# Side-chain swaps in a minibinder for a phage gp6-like head-tail connector protein

A phenylalanine at the start of a helix marked the binding site on this target, a phage gp6-like head-tail connector protein from Enterobacterales. Beside it lay a largely nonpolar surface bordered by arginines. All structures and binding outcomes described here were computational estimates, and none was measured.

Target sequence: MTDFVTLKEVKDHLRRYIDEENDWLEDTISDASATVLDYVKGHRDEFIDEKGELIEGAALRRVRRGTLALIAVLDRIRAGEDKTAFPDGDLPFSVKAILRTLHVPTII

Starting binder, 77 residues: SSSIESFSEFDKKFQELFEEFEESGKLEGLKKIYKLVKKFFGEDSPDLSIMINVIEVIAEDGGFSKEEVYKYFDEEE

Structure prediction before any mutation:
């Protein structure tokens, strides 16, 4: 499973240095990365190589920005506000808005 | 309870404003998106700083530089 951002990066962005939250952040990074990857997988070869390593470039930068955005949304709503925000694996529109150039609809 | 503070209402309004911005191509529309995001996440929230990057990406896709955006936002409502 490919994480697009590290725990350190997320903690630095959120200024969240309480170790008690590390497990939640790690799970959230993994979940967000998987959700984003599923949405942008039609362009996978632009940001992941044959070994599964990340390819630096515009596509990866956008994938990372989308992943961070999803994490920010999840952090904002986690305290029981809107627990059904992502039924059936839907992405927030604010995240889709910046990932749409990497999204390929299923070909019939 | 329904309010503008729920994520579902925020996300629907975000979509509406985004579509307006795409159609108009004007920084006024982007400023509306910025105000919505700031209101939902809170001015002092670290989450807002991440979401500002979303605004920057949307601006770039619309053909605006960061400098143009921030200059426009600073000129007040």
């Amino acid at each position: 499973m490919t994480d697009f951002v590290t725990l350190k990066e997320v903690k630095d962005h959120l200024r969240r240095y309480i170790d008690e939250e590390n497990d939640w952040l790690e799970d959230t990074i993994s979940d967000a990365s998987a959700t984003v990857l599923d949405y942008v997988k039609g362009h996978r070869d632009e940001f992941i190589d044959e070994k599964g390593e990340l390819i630096e470039g515009a596509a990866l930068r956008r994938v990372r920005r989308g992943t961070l955005a999803l994490i920010a949304v999840l952090d904002r709503i986690r305290a029981g506000e809107d627990k059904t925000a992502f039924p059936d694996g839907d992405l927030p529109f604010s995240v889709k808005a910046i990932l749409r150039t990497l999204h390929v609809p299923t070909i019939i | 309870s329904s309010s503008i503070e729920s994520f579902s209402e925020f996300d629907k309004k975000f979509q509406e404003l985004f579509e307006e911005f795409e159609e108009s191509g004007k920084l006024e529309g982007l400023k509306k998106i910025y105000k919505l995001v700031k209101k939902f996440f809170g001015e002092d929230s670290p989450d807002l700083s991440i979401m500002i990057n979303v605004i920057e990406v949307i601006a770039e896709d619309g053909g605006f530089s960061k400098e143009e955006v921030y200059k426009y936002f600073d000129e007040e409502e």

The binder's first helix met that phenylalanine, target F93, while its second reached target R76 and its third ran from target L14 to R62. Each variant was built on the best design so far, called the template, and compared with it. Swaps always refer to binder residues.

## The binder's N-terminal region

Variant 1 combined F7H, D11E and V57L, and came out far behind in the prediction. In the template, binder F7 lay among target V73, I77, D82, F86 and P92, D11 hydrogen-bonded to the backbone of target F93 and S94, and V57 met target R62, R65 and I98. The variant could not be placed reliably, so its contacts were unknown and no single swap could be blamed.

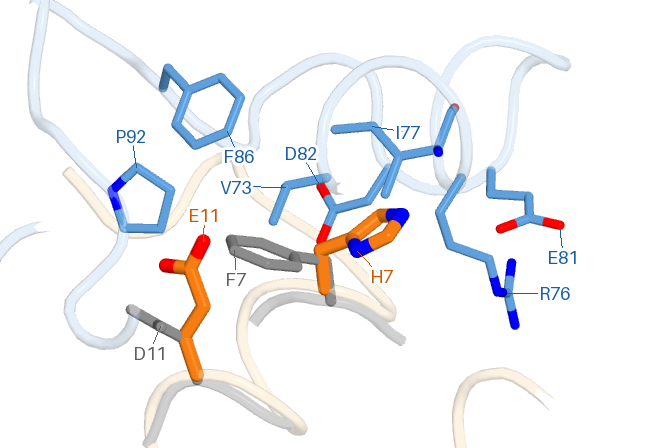
F7H and D11E are overlaid on the earlier pose near target V73, I77, F86 and P92, with old side chains gray, new ones orange and target residues blue. Dashes in these pictures mark polar contacts in a single prediction; the discussion ignores those that don't recur across predictions.

With S6T, variant 2 finished about level with the template and was not kept. Binder S6 had only grazed target D82, and threonine made no lasting contact, as might be expected of a peripheral position.

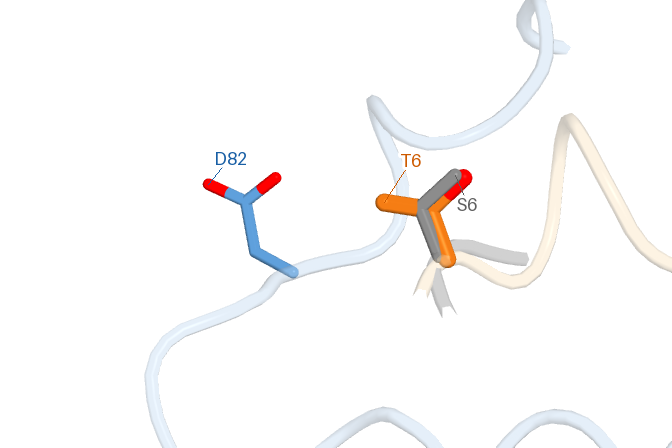
S6T is shown beside target D82.

D11E alone put variant 3 far behind in the prediction, with no dependable binding geometry. Glutamate kept the charge but added a methylene group, probably pushing the carboxylate past the position where aspartate bonded to the backbone of target F93 and S94. This swap could by itself have accounted for variant 1.

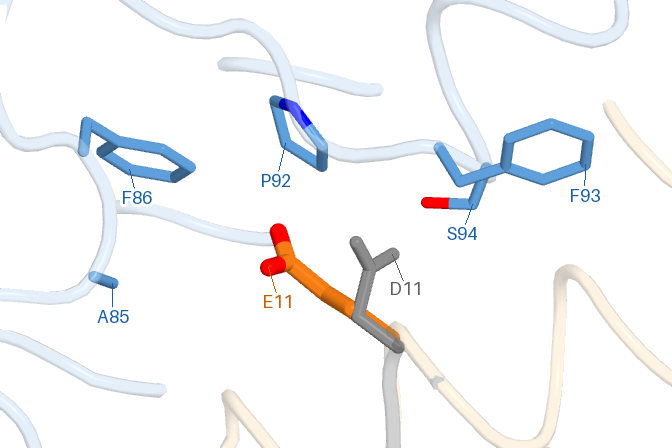
D11E is overlaid on the earlier pose near target P92, F93 and S94.

## The patch around target D75

Variant 4 carried D47E and fell far behind. Binder D47 had rested against target A72 and D75, close to the latter's negative charge. The model found no convincing placement for the variant, but a longer acid may have worsened the repulsion.

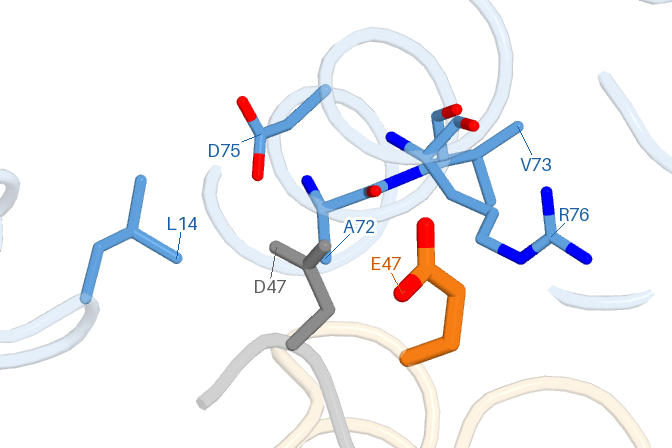
D47E is overlaid on the earlier pose near target A72, D75 and R76.

F18V, P46Q and D47H together left variant 5 behind in the prediction. Binder H47 replaced the like-charge pairing with a hydrogen bond to target D75 and also touched R76. However, the smaller V18 retained target F93 but lost A97, while Q46 touched target L14 as proline had. Any benefit from histidine may have been masked by the other swaps.

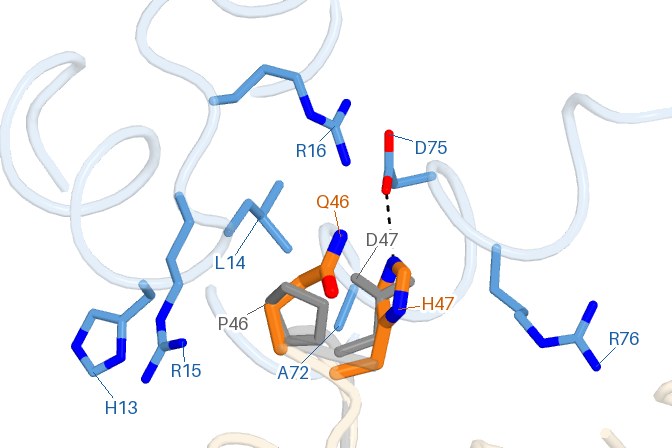
D47H and P46Q are shown with target L14, A72, D75 and R76.

Variant 6, with D47Y, came out ahead in the prediction. Tyrosine kept the contact with target A72, added L14 and R76, and hydrogen-bonded to D75. The gain plausibly came from exchanging a repelled acid for a neutral donor with a broad ring. Y47 was carried forward in the new template.

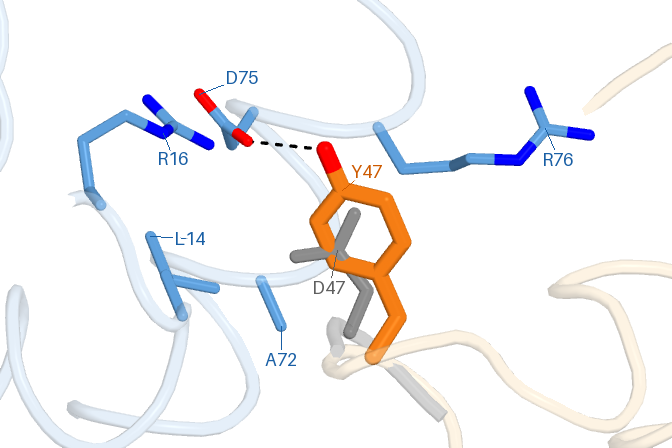
D47Y is shown among target L14, A72, D75 and R76.

## The helical face from target H13 to R76

The prediction placed variant 7, bearing F40I, F41E and V57S, far behind. Binder F40 and F41 had both leaned on target R76. I40 lost that contact and a backbone hydrogen bond, whereas E41 formed a salt bridge with the arginine. Binder S57 kept target I98 and exchanged contact with R65 for a backbone hydrogen bond to R62. The polar gains apparently did not offset the lost packing, though the swaps were not separated.

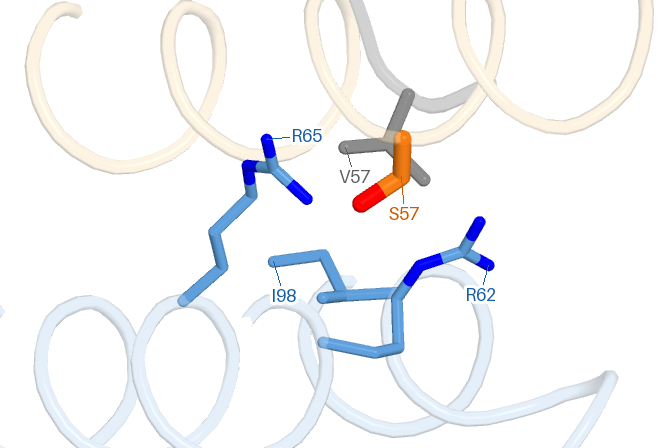
V57S is shown with target R62, R65 and I98.

Variant 8 introduced I50L and came out behind. Leucine touched the same target residues as isoleucine, H13, L14, L68 and A72, and new hydrogen bonds appeared nearby. The contacts therefore did not explain the setback, although isoleucine's branching may have fitted better.

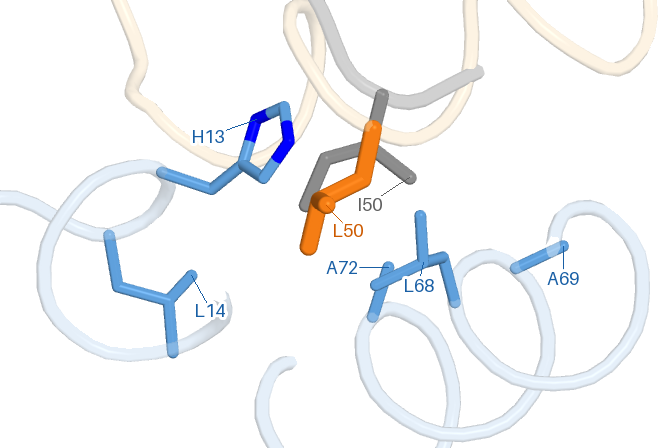
I50L is shown among target H13, L14, L68 and A72.

F41Y, S49A and M51R made up variant 9, which trailed far behind in the prediction. Binder Y41 still met target R76, and A49 lost only a marginal contact with target H13. Binder R51 gave up methionine's contact with target A69 and found no stable partner. A charge at this nonpolar spot was a plausible cause, but was not tested alone.

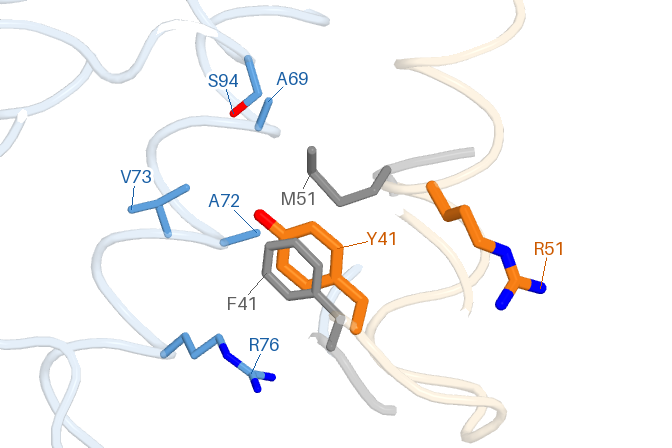
M51R and F41Y are shown near target A69, V73 and R76.

Variant 10 brought together S6T, M51F and N53F, and came out ahead. Binder F51 extended methionine's contact with target A69 to V73 and S94. Where N53 had only skimmed target H13 and R65, F53 lay against both and L68, with a backbone hydrogen bond to R65. T6 remained marginal and had made little difference alone, so the added aromatic surface probably supplied the gain, in unknown shares. All three swaps entered the template.

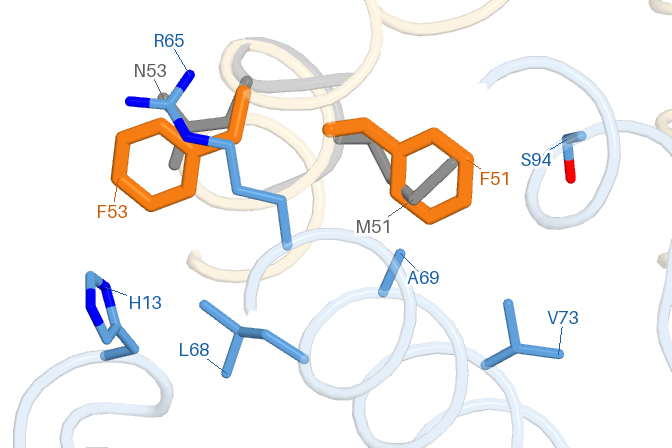
M51F and N53F are shown with target H13, R65, L68, A69, V73 and S94.

## The flanks at target F93 and the arginine cluster

S8V, D11F and V57S sent variant 11 far behind in the prediction. Binder F11 touched target V73, F86, P92 and S94 but could not make aspartate's hydrogen bonds, and binder F7 lost target F86 and P92, perhaps through crowding. V8 shed faint contacts with target D82 and A85, while S57 traded target I98 for hydrogen bonds to R62 and R65. The result fitted a need for aspartate at position 11 without isolating it.

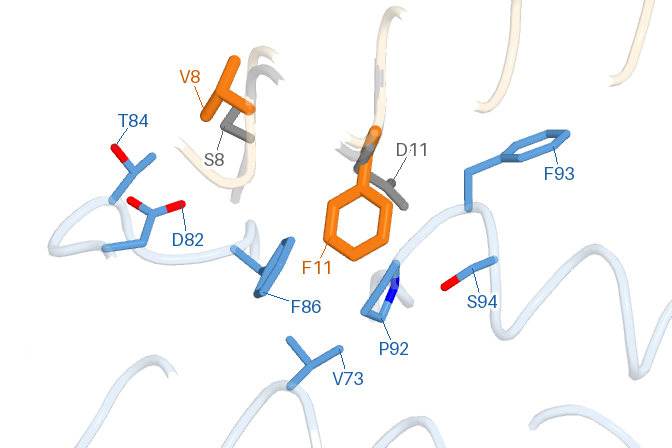
D11F and S8V are shown near target D82, F86, P92, F93 and S94.

For variant 12, V57E left the prediction essentially unchanged, and the template stood. Glutamate retained valine's contacts with target R62 and I98 and formed salt bridges with R61, R62 and R65, but binder F53 lost its hydrogen bond to R65. Exposed salt bridges often yield little net gain, because the charges must shed water to pair.

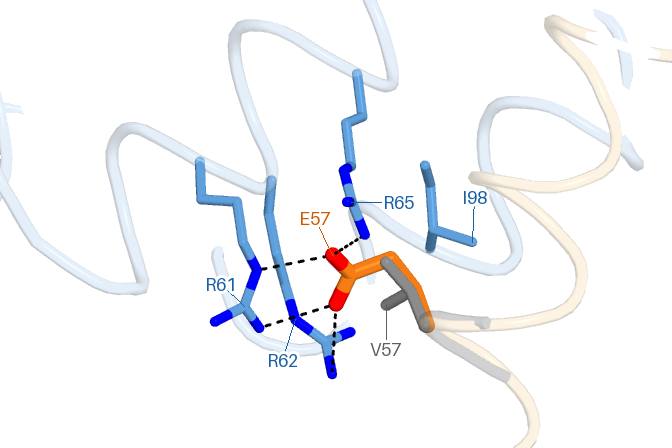
V57E is shown with target R61, R62, R65 and I98.

Variant 13, with E22Q, came out about even and was set aside. Binder E22 had only brushed target R100, and glutamine made no persistent contact, suggesting that this charge contributed little.

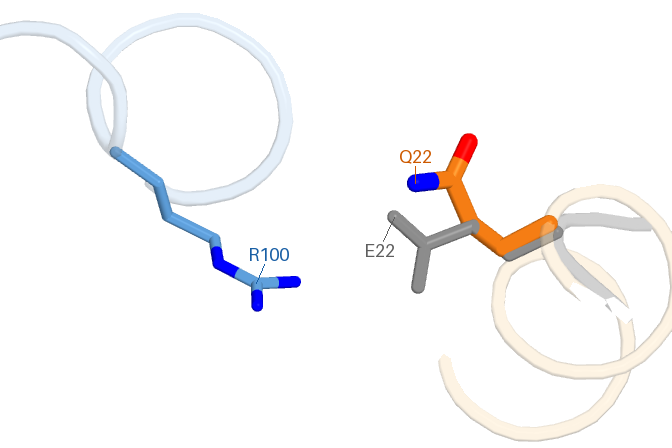
E22Q is shown near target R100.

Variant 14 combined E22D, E60I and K66H, and landed far behind in the prediction. The binder was modelled in a different pose, with D22 paired to target R61 and R65, I60 against target H13, and H66 touching target R15 and bonded to the H13 backbone. Binder K66 no longer brought a positive charge near target R61 and R65, but the salt bridge from binder E60 to R61 was also gone. The new contacts thus reflected a rearranged complex and said little about each swap.

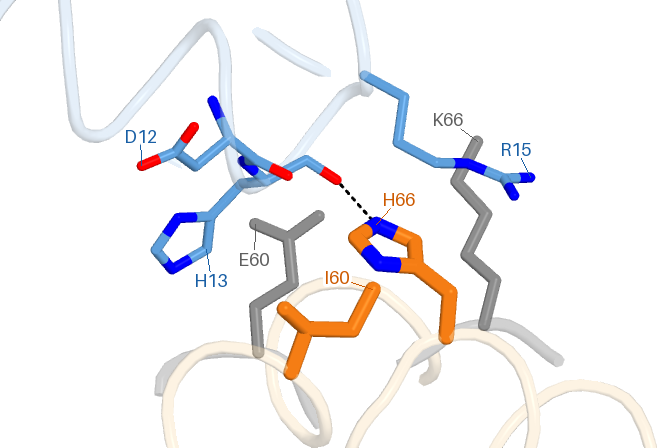
K66H and E60I are shown near target D12, H13 and R15, with the old binder overlaid on the new pose.

## The surface around target S94

F51Y left variant 15 on a par with the template, which was retained. Tyrosine preserved the contacts with target A69, V73 and S94 and added a hydrogen bond to S94. The hydroxyl seemed to be tolerated without adding to what the ring provided.

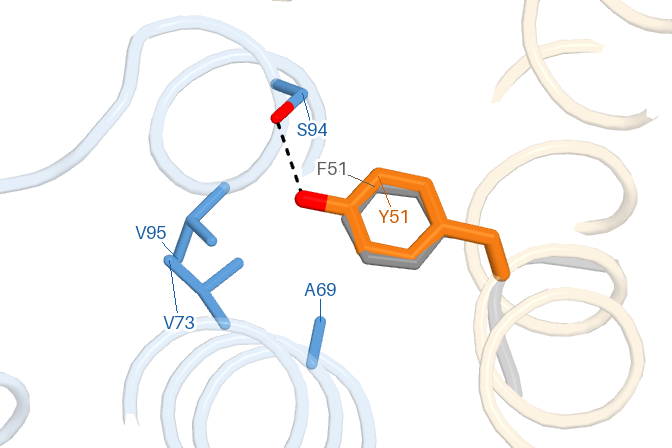
F51Y is shown with target A69, V73, S94 and V95.

With F7G, F18Y and V54A, variant 16 came out far behind. Binder G7 bonded to target D82 through the backbone but lost the ring's contacts with V73, I77, F86 and P92. Y18 kept target F93 and A97 and hydrogen-bonded to R100, and A54 still reached target I98. Removing the F7 ring was the likeliest cause, since glycine leaves a gap and weakens helices, although the other swaps may have contributed.

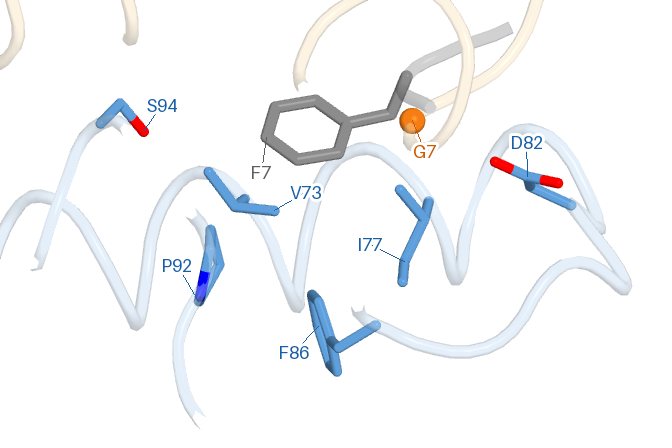
F7G is shown with target V73, I77, D82, F86 and P92.

Variant 17 carried F10E, D44P and S45T, and was far behind in the prediction. Binder F10 had lightly touched target S94, whereas E10 formed a salt bridge with target R76. P44 lost a backbone hydrogen bond to target R15, and T45 lost a faint contact with it. Binder F40 also left target R76, and Y47 no longer rested against target D75. The swaps may have disturbed the binder's own core or loop, but their effects could not be separated.

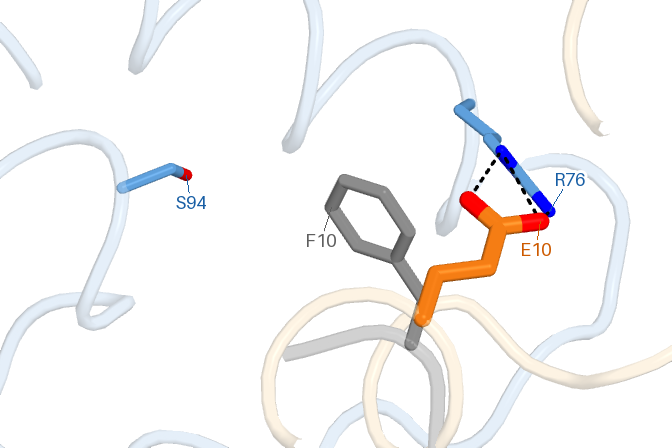
F10E is shown near target R76 and S94.

## The interface as a whole

The best design was variant 10, which carried S6T, D47Y, M51F and N53F. It came out far ahead of the starting binder in the prediction, with a confidently modelled interface.

Final sequence: SSSIETFSEFDKKFQELFEEFEESGKLEGLKKIYKLVKKFFGEDSPYLSIFIFVIEVIAEDGGFSKEEVYKYFDEEE

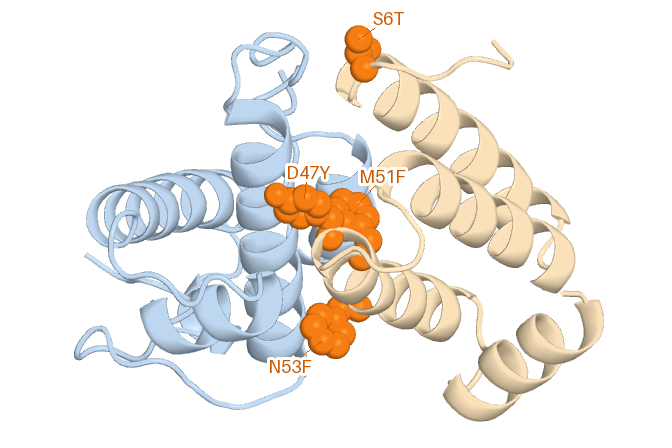
The final complex is shown with the target pale blue, the binder pale orange and the side chains that differ from the start as orange spheres.

The predictions favored a broad nonpolar and aromatic face with a few well-placed polar groups. Single swaps gave the clearest guidance: aspartate at binder position 11 for the backbone of target F93 and S94, tyrosine at 47 beside target D75, and isoleucine at 50 against target L14 and L68. Combined swaps supported aromatic rings at binder 51, over target A69 and V73, and at 53, against target H13 and R65; phenylalanine and tyrosine served about equally at 51. They also pointed, less directly, to keeping binder F7 against target I77 and F86, F18 over target F93, and F40 and F41 beside target R76.

The predictions disfavored a longer acid at position 11, an acid at 47 and leucine at 50, along with combinations that removed interface rings or put a charge at 51. Extra salt bridges to the target's arginines brought no predicted advantage, and on this site shape and packing appeared the better guide.